# Binding a proline-rich surface on a diguanylate cyclase

A surface rich in prolines and aliphatic side chains poses a chemical problem: it offers few polar groups to fix a partner's orientation. A binder has to match its nonpolar contours while satisfying the exposed backbone and scattered charges. Our example is a diguanylate cyclase from Candidatus Marinimicrobia, possibly a single domain of it, paired with an 88-residue minibinder.

Target sequence: MISKPILTIPFRRIRKLDPLLDPQNWENVSSVTLREIRPESSDHIPHVEIRLFRDHQALYGKFSVDDRYVRCVQDGYQAKVSKDSCVEFFLKPAASKGYFNFEFNCGGNLLCYYIRNPQKKDGKRIDYDILSREELSMVQRQSTLPPHIPEEITTPLFWELAFVIPFDLIQRYTPLTEETFTEIWKANFYKCGDETSHPHWISWTQLPEKNFHRPDAFGCLQFDNP

Starting binder sequence: MRFSDDELERIREFMERARENPSLQSNFRDDEGRSLWLVYAPPDPDADDPRLREAQILGFPVDPDGSFNPDSVIRSDDPAFADLLRRR

Here is the predicted structure of the unmutated complex.
């Protein structure tokens, strides 16, 4: 029996919101490496690390990706960013009825829903909310890559994407109290590139099939006390 | 592309430190509102081109509207890159 992995989220003051990628924000924040690879993946398996911390207002994260065949053409409101070089953070707060699927392509374009039932009927999700344009704008993002890369860059390329998810956004969909932060939250992290020339599906926890929408496979987030 | 002295200094800092700290500021604005995005490219030991077997900095020139031509990517070992940094 393999126990679910646990990632401890430190409590920490953000040093600088502009630029969010400033190294002072991320020094000494421990990383987790995404090591689970779906067998449907091509022979291109990027190295992916994620760092998280929080303060009283927000959850802060940074993906660091040692990548190749990088493209970024999905833009606009709720564009299908998983078709590009893409990193994802799926988050189920304690006692929440659903989970958020924060999906970021390498240029910082965001798709996010709040999904209560991951099942589909006739190829469509059956119980979910689409976050509004205003709600997506609450999630600050910064990438080291340009916002649009129309043709794949076929050499190796290191890139990072940092984000800020305000608890005020999460609280629109599920109650958050001081007690909530003493409980285990569920999450997974992903890397994909569904329509790149070398598609891949990489995750923090093991997946039983090629499907990221598996809250039963999520690992655990545990928040440090302030 | 023409950069202010301040931007040239930030570009030089990136070039000196990016291999060890690739999270440094990666985009720099020229005097005409165009951007140069500098991105660390790790070595590819299997590359046919021997220059790609060493680490590089790739420069991505981006127009003010966000558009980017892949053919305009500049490598740090290209003489054109050095010329870019010397312009006043």

All structures and binding effects here are model predictions, and experiments might show something different.

The binder's second strand lays Trp37 across target residues Thr144 to Pro147 and sets Val39 against target Leu145 and Leu157. Its Tyr40 makes a main-chain hydrogen bond with target Phe158. On the third strand, binder Phe60 meets target Pro146, Ile153 and Leu157, and loops supply further packing and polar contacts.

Each mutant is built on, and compared with, the best design so far, which we call the reference. Substitutions always refer to the binder.

## Around target Phe158

The mutant N21V/P22E ranks far worse than the starting design. In this binder loop, Asn21 only grazes target Pro23, while Pro22 rests against target Phe158. Neither new residue keeps a steady contact, and the binder docks differently. Losing the proline's stiffness and nonpolar surface is a plausible cause, although the two substitutions cannot be separated.

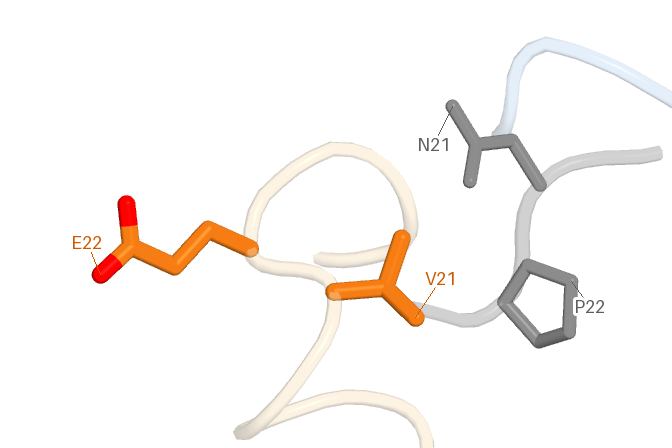
N21V/P22E, with the old binder laid onto the new pose, old side chains in gray and new ones in orange; target residues, otherwise blue, are too distant to appear. Only one of the repeated predictions is pictured each time, with dashes for its possible hydrogen bonds; the text counts only contacts that most of the models share.

P42L/L58I is predicted to impair binding severely. Binder Pro42, in the loop after the second strand, sits against target Pro156, Leu157 and Phe158, while Leu58 on the third strand brushes target Ile153, Thr155 and Leu157. The model cannot place the mutant reliably. Both positions remain nonpolar, which suggests that shape or backbone preference matters here.

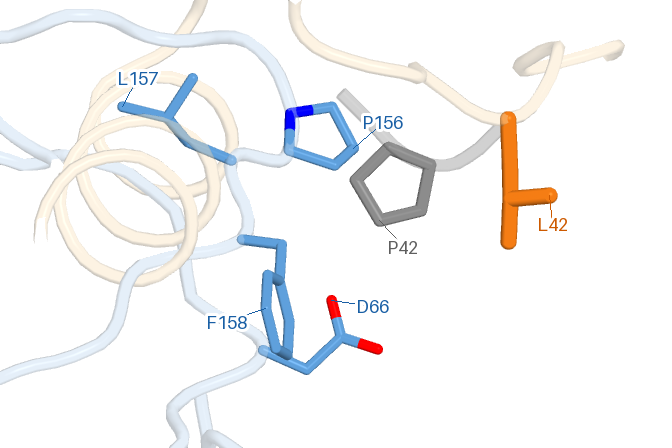
P42L laid onto the earlier design's pose, beside target Pro156, Leu157 and Phe158.

With S23H/W37Y, predicted binding is essentially unchanged, and the reference stays. Binder Ser23 hydrogen-bonds to target Lys62 and Glu160, whereas histidine leans on target Phe158, which binder Pro22 no longer contacts. The smaller Tyr37 retains only target Leu145 and Pro146. At target Thr144, binder Ser26 loses its hydrogen bond and Gln25 gains packing. The gains may roughly offset the losses.

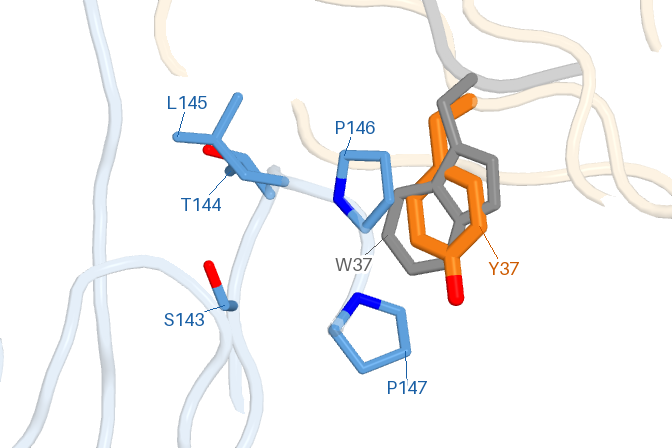
W37Y beside the target segment from Ser143 to Pro147.

## Along the target's proline-rich loop

By the model, P70Y is less likely to bind. Binder Pro70, a loop residue, lies against target Pro150 and Glu151. Tyrosine keeps Glu151 but trades Pro150 for Ile153, and binder Tyr40 stops packing against target Phe158. The larger side chain may shift the binder enough to disturb the strand contact.

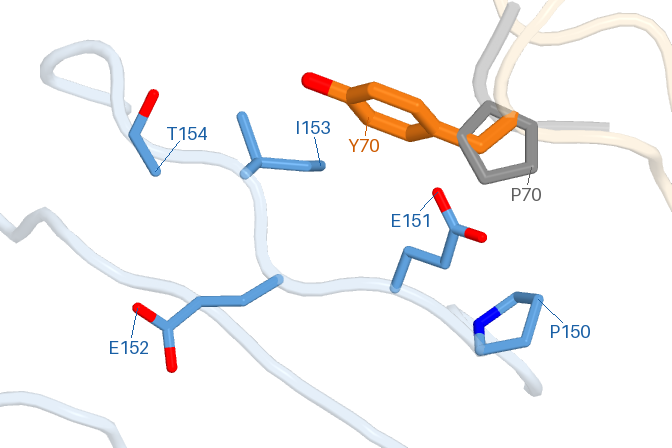
P70Y with target residues Pro150 to Thr154.

Predicted binding is greatly reduced for P42F/G66N. Phenylalanine replaces the compact binder proline that fits against target Pro156 to Phe158, while binder Gly66, in a loop, has no lasting target contact to lose. No dependable complex emerges. Pro42 is again a suspect, but replacing glycine could also strain a turn.

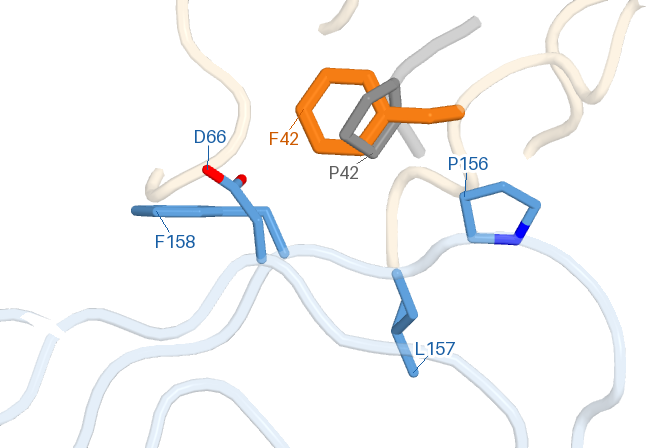
P42F near target Asp66, Pro156, Leu157 and Phe158.

F68M is predicted to improve binding and becomes the reference. Binder Phe68 reaches from its loop to target Ile149 and Pro150. Methionine keeps only Pro150, and binder Ser23 loses its hydrogen bond to target Lys62. These contacts do not explain the gain, though a flexible nonpolar chain may settle here more easily than a rigid ring.

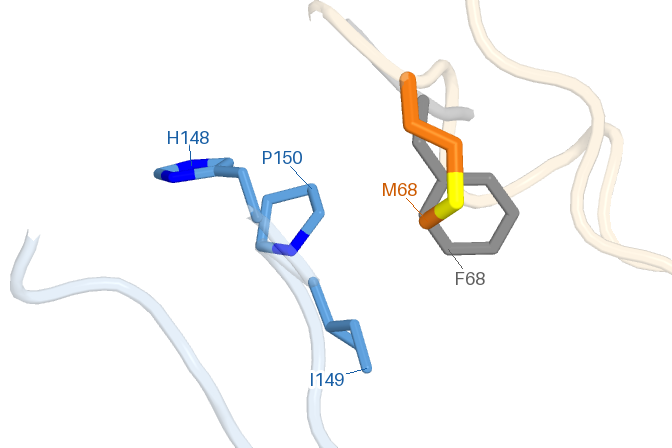
F68M beside target His148, Ile149 and Pro150.

## The binder's strands and flanking loops

Made on the Met68 reference, L58E ranks far worse. Binder Leu58 now rests against target Leu157, and with glutamate there the binding arrangement becomes uncertain. A carboxylate among nonpolar groups gives up water without gaining a partner, a likely source of the penalty. Glutamate may also support the binder's strand less well.

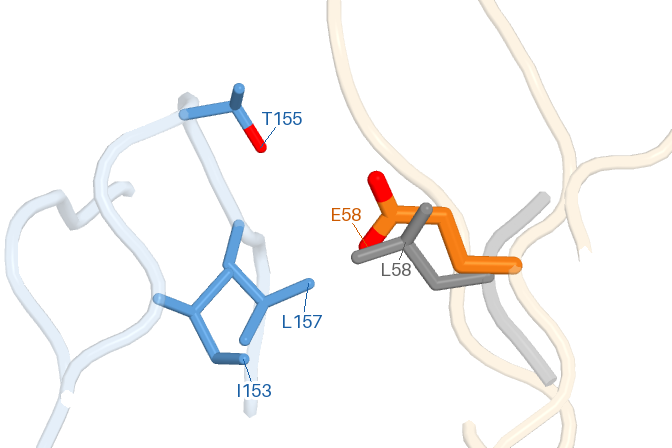
L58E laid onto the earlier design's pose, with target Ile153, Thr155 and Leu157.

Y40H/D44N is much less likely to bind, by the model. Binder Tyr40 both packs against target Phe158 and pairs with its backbone, while loop residue Asp44 forms a salt bridge with target Arg68 and touches target Pro156. The mutant has no trustworthy placement. Histidine offers a smaller, more polar ring and asparagine removes the charge, so either could be responsible.

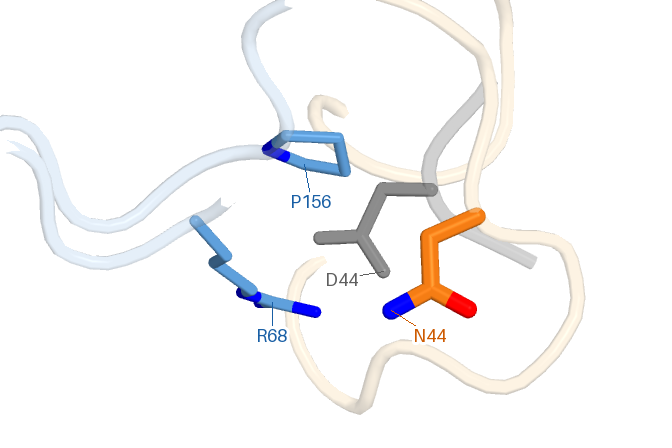
D44N laid onto the earlier design's pose, with target Arg68 and Pro156.

For Q25F, predicted binding is reduced. Binder Gln25 has no persistent target partner in the reference. Phenylalanine at this loop position only skims target Pro146 and Pro147, and the binder adopts another pose. The added nonpolar surface apparently finds too little to bury itself against.

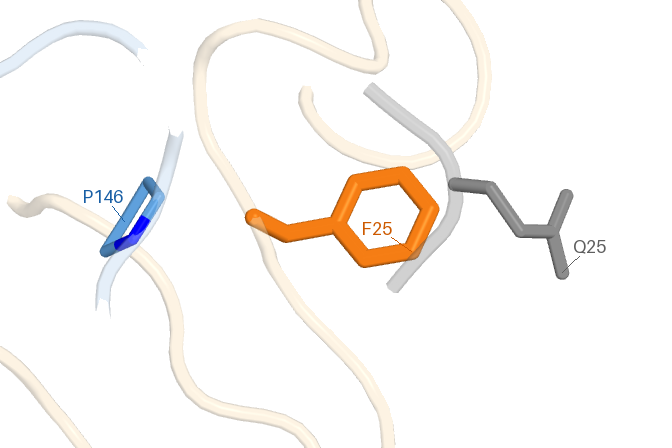
Q25F near target Pro146, with the old binder laid onto the new pose.

F60W is predicted to impair binding greatly. On the binder's third strand, tryptophan contacts target Pro146 and Ile153, just as phenylalanine does in this reference. However, target Phe158 loses both its backbone hydrogen bond with binder Tyr40 and its packing with binder Pro42. The larger ring probably acts as a wedge, keeping its own neighbours while loosening contacts elsewhere.

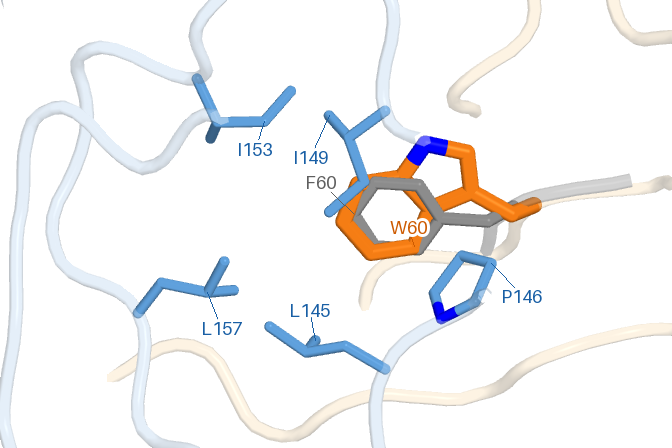
F60W among target Leu145, Pro146, Ile149, Ile153 and Leu157.

The mutant V39L/P70R ranks far worse. Binder Leu39 retains valine's partners, target Leu145 and Leu157. Binder Arg70 gives up target Pro150 but forms a salt bridge with target Glu151, and binder Asp71 no longer sits near that like charge. Meanwhile, binder Pro42 parts from target Phe158. Altered packing at either position may outweigh the improved electrostatics, since exposed salt bridges often contribute little.

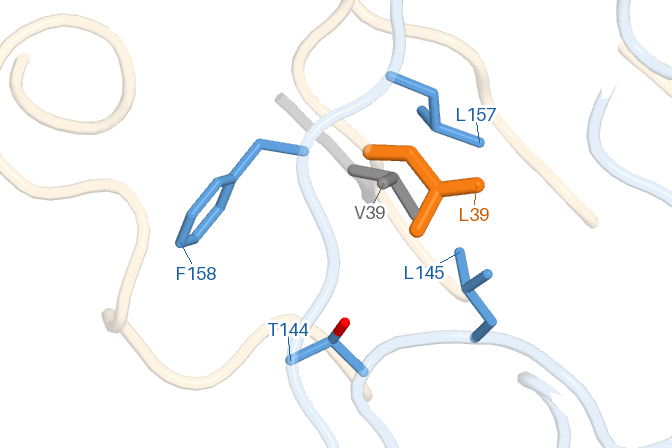
V39L with target Thr144, Leu145, Leu157 and Phe158.

Q25F/N69T is predicted to impair binding. Binder Phe25 again makes only glancing contact with target Pro146 and Pro147 in a changed pose, and binder loop position 69 holds no steady contact as either residue. The resemblance to Q25F alone suggests that phenylalanine is enough to cause the loss.

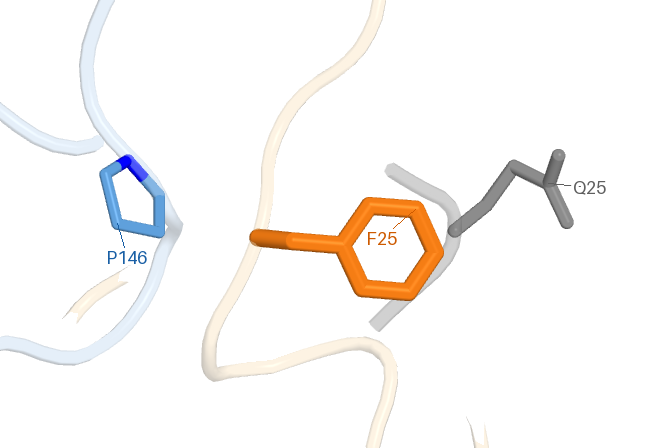
Q25F from Q25F/N69T near target Pro146, with the old binder laid onto the new pose.

With V39I/M68L, predicted binding is sharply reduced. Binder Ile39 still meets target Leu145 and Leu157, while Leu68 contacts target Ile149 in place of Pro150. Elsewhere, binder Trp37 loses target Pro147 and binder Phe60 loses target Pro146. Even conservative substitutions seem able to unseat neighbouring rings. Both mutants that enlarge Val39 fare badly, but neither isolates that change.

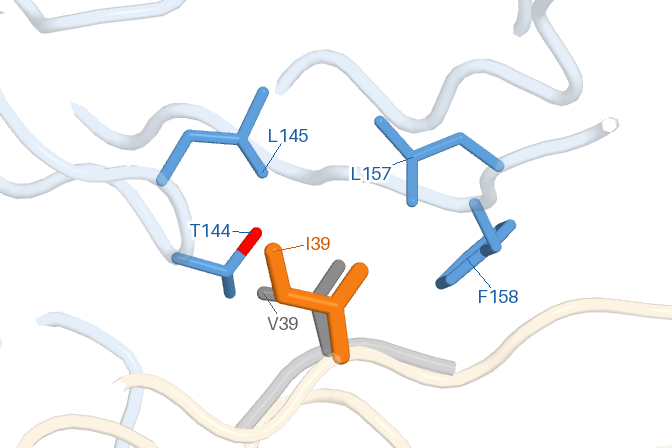
V39I with target Thr144, Leu145, Leu157 and Phe158.

By the model, F60H/R75M is far less likely to bind. Binder Phe60 covers target Pro146 and Ile153, whereas loop residue Arg75 has no regular partner on the target. The mutant's position on the target is unresolved. A polar imidazole in this nonpolar patch is the likelier cause, though losing Arg75 could affect the binder's own fold.

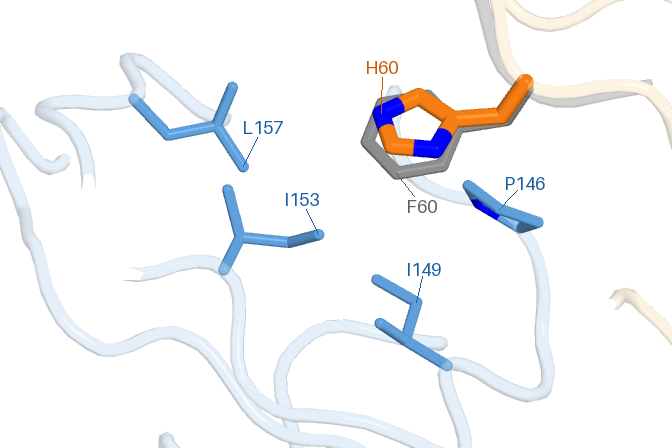
F60H laid onto the earlier design's pose, with target Pro146, Ile149, Ile153 and Leu157.

## The rim near target Pro19, Thr144 and Glu160

L24G/I74L ranks better, and both substitutions join Met68 in the reference. Binder Leu24 hardly reaches target Pro23, whereas Gly24 hydrogen-bonds through its backbone to target Glu160. Binder Gln25 gains packing against target Pro19, and binder Asp71 is no longer close to target Glu151, although binder Pro42 loses target Phe158. Glycine's conformational freedom may let the loop turn an amide toward the carboxylate. Binder loop position 74 makes no steady target contact before or after, but an indirect contribution remains possible.

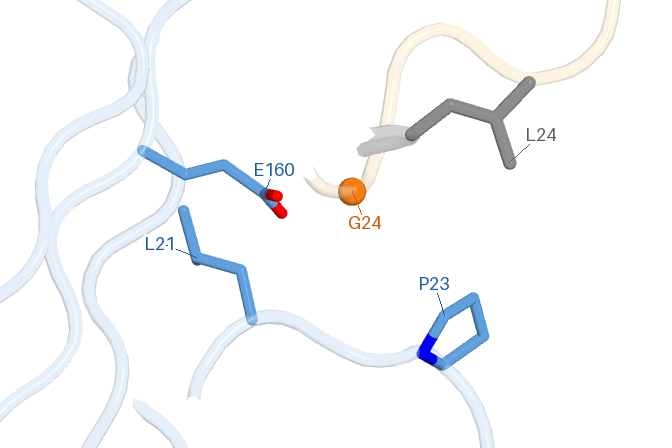
L24G with target Leu21, Pro23 and Glu160.

Against this reference, Q25Y/M68K ranks worse. Binder Tyr25 keeps glutamine's contact with target Pro19. Binder Met68 now lies against target Ile149, but lysine merely brushes target His148. Binder Val62 also loses target Pro146, and binder Pro70 loses target Glu151. A charged tip may draw residue 68 toward solvent, though tyrosine could share the blame.

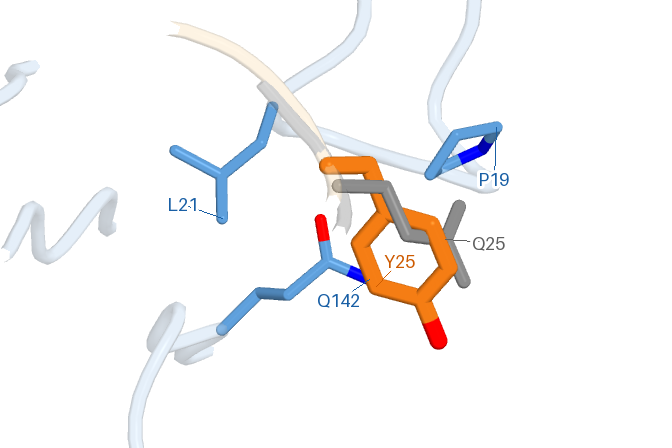
Q25Y with target Pro19, Leu21 and Gln142.

R19L/W37Y leaves predicted binding about the same and is not carried forward. Binder position 19, in the first helix, has no stable target contact as either residue. Tyr37 spans target Thr144 to Pro147, as tryptophan does. Together with S23H/W37Y, this suggests that either aromatic ring can serve here.

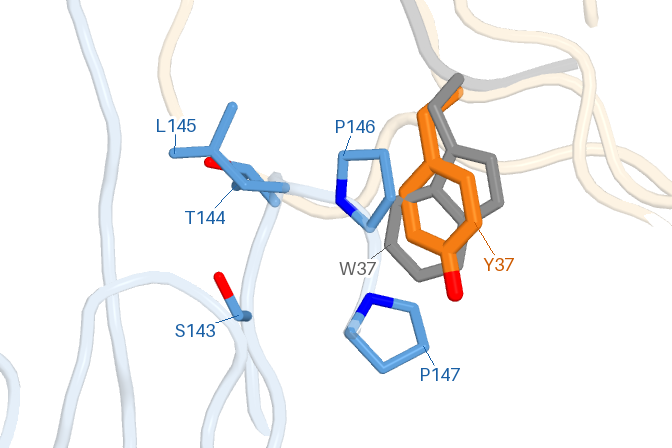
W37Y from R19L/W37Y, beside target Ser143 to Pro147.

## What the target wants from a binder

The best design overall is L24G/F68M/I74L. It ranks far better than the start, and its interface is predicted with confidence.

Final binder sequence: MRFSDDELERIREFMERARENPSGQSNFRDDEGRSLWLVYAPPDPDADDPRLREAQILGFPVDPDGSMNPDSVLRSDDPAFADLLRRR

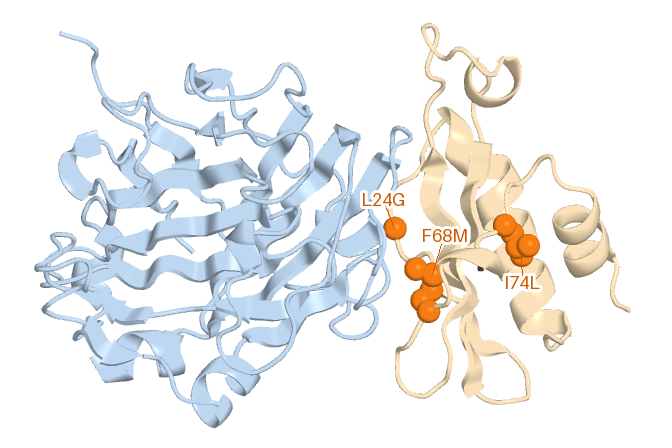
The final complex, with the target in pale blue, the binder in pale orange and side chains that differ from the start as orange spheres.

The predictions favor a closely fitted nonpolar centre. Binder Val39, Leu58, Phe60 and Val62 cover target Leu145, Pro146, Ile153 and Leu157, with tryptophan or tyrosine at binder position 37 alongside. Binder Tyr40 pairs with the backbone of target Phe158, flanked by the binder's compact Pro22 and Pro42. Against target Ile149 to Glu151, the preferred binder residues are a flexible, nonpolar methionine at 68 and proline at 70.

At the rim, the favored design has polar groups with specific partners. Binder Ser23 and the Gly24 backbone bond to target Glu160, binder Ser26 to the backbone of target Thr144, and binder Asp44 pairs with target Arg68.

The predictions argue most directly against a negative charge at binder position 58, a larger ring at 60, phenylalanine at 25 and tyrosine at 70. Paired substitutions add more tentative warnings against replacing Pro22 or Pro42, enlarging Val39, neutralizing Asp44, or putting histidine at 40 or 60 or lysine at 68. On this surface, the model rewards fit and backbone hydrogen bonding more than added bulk.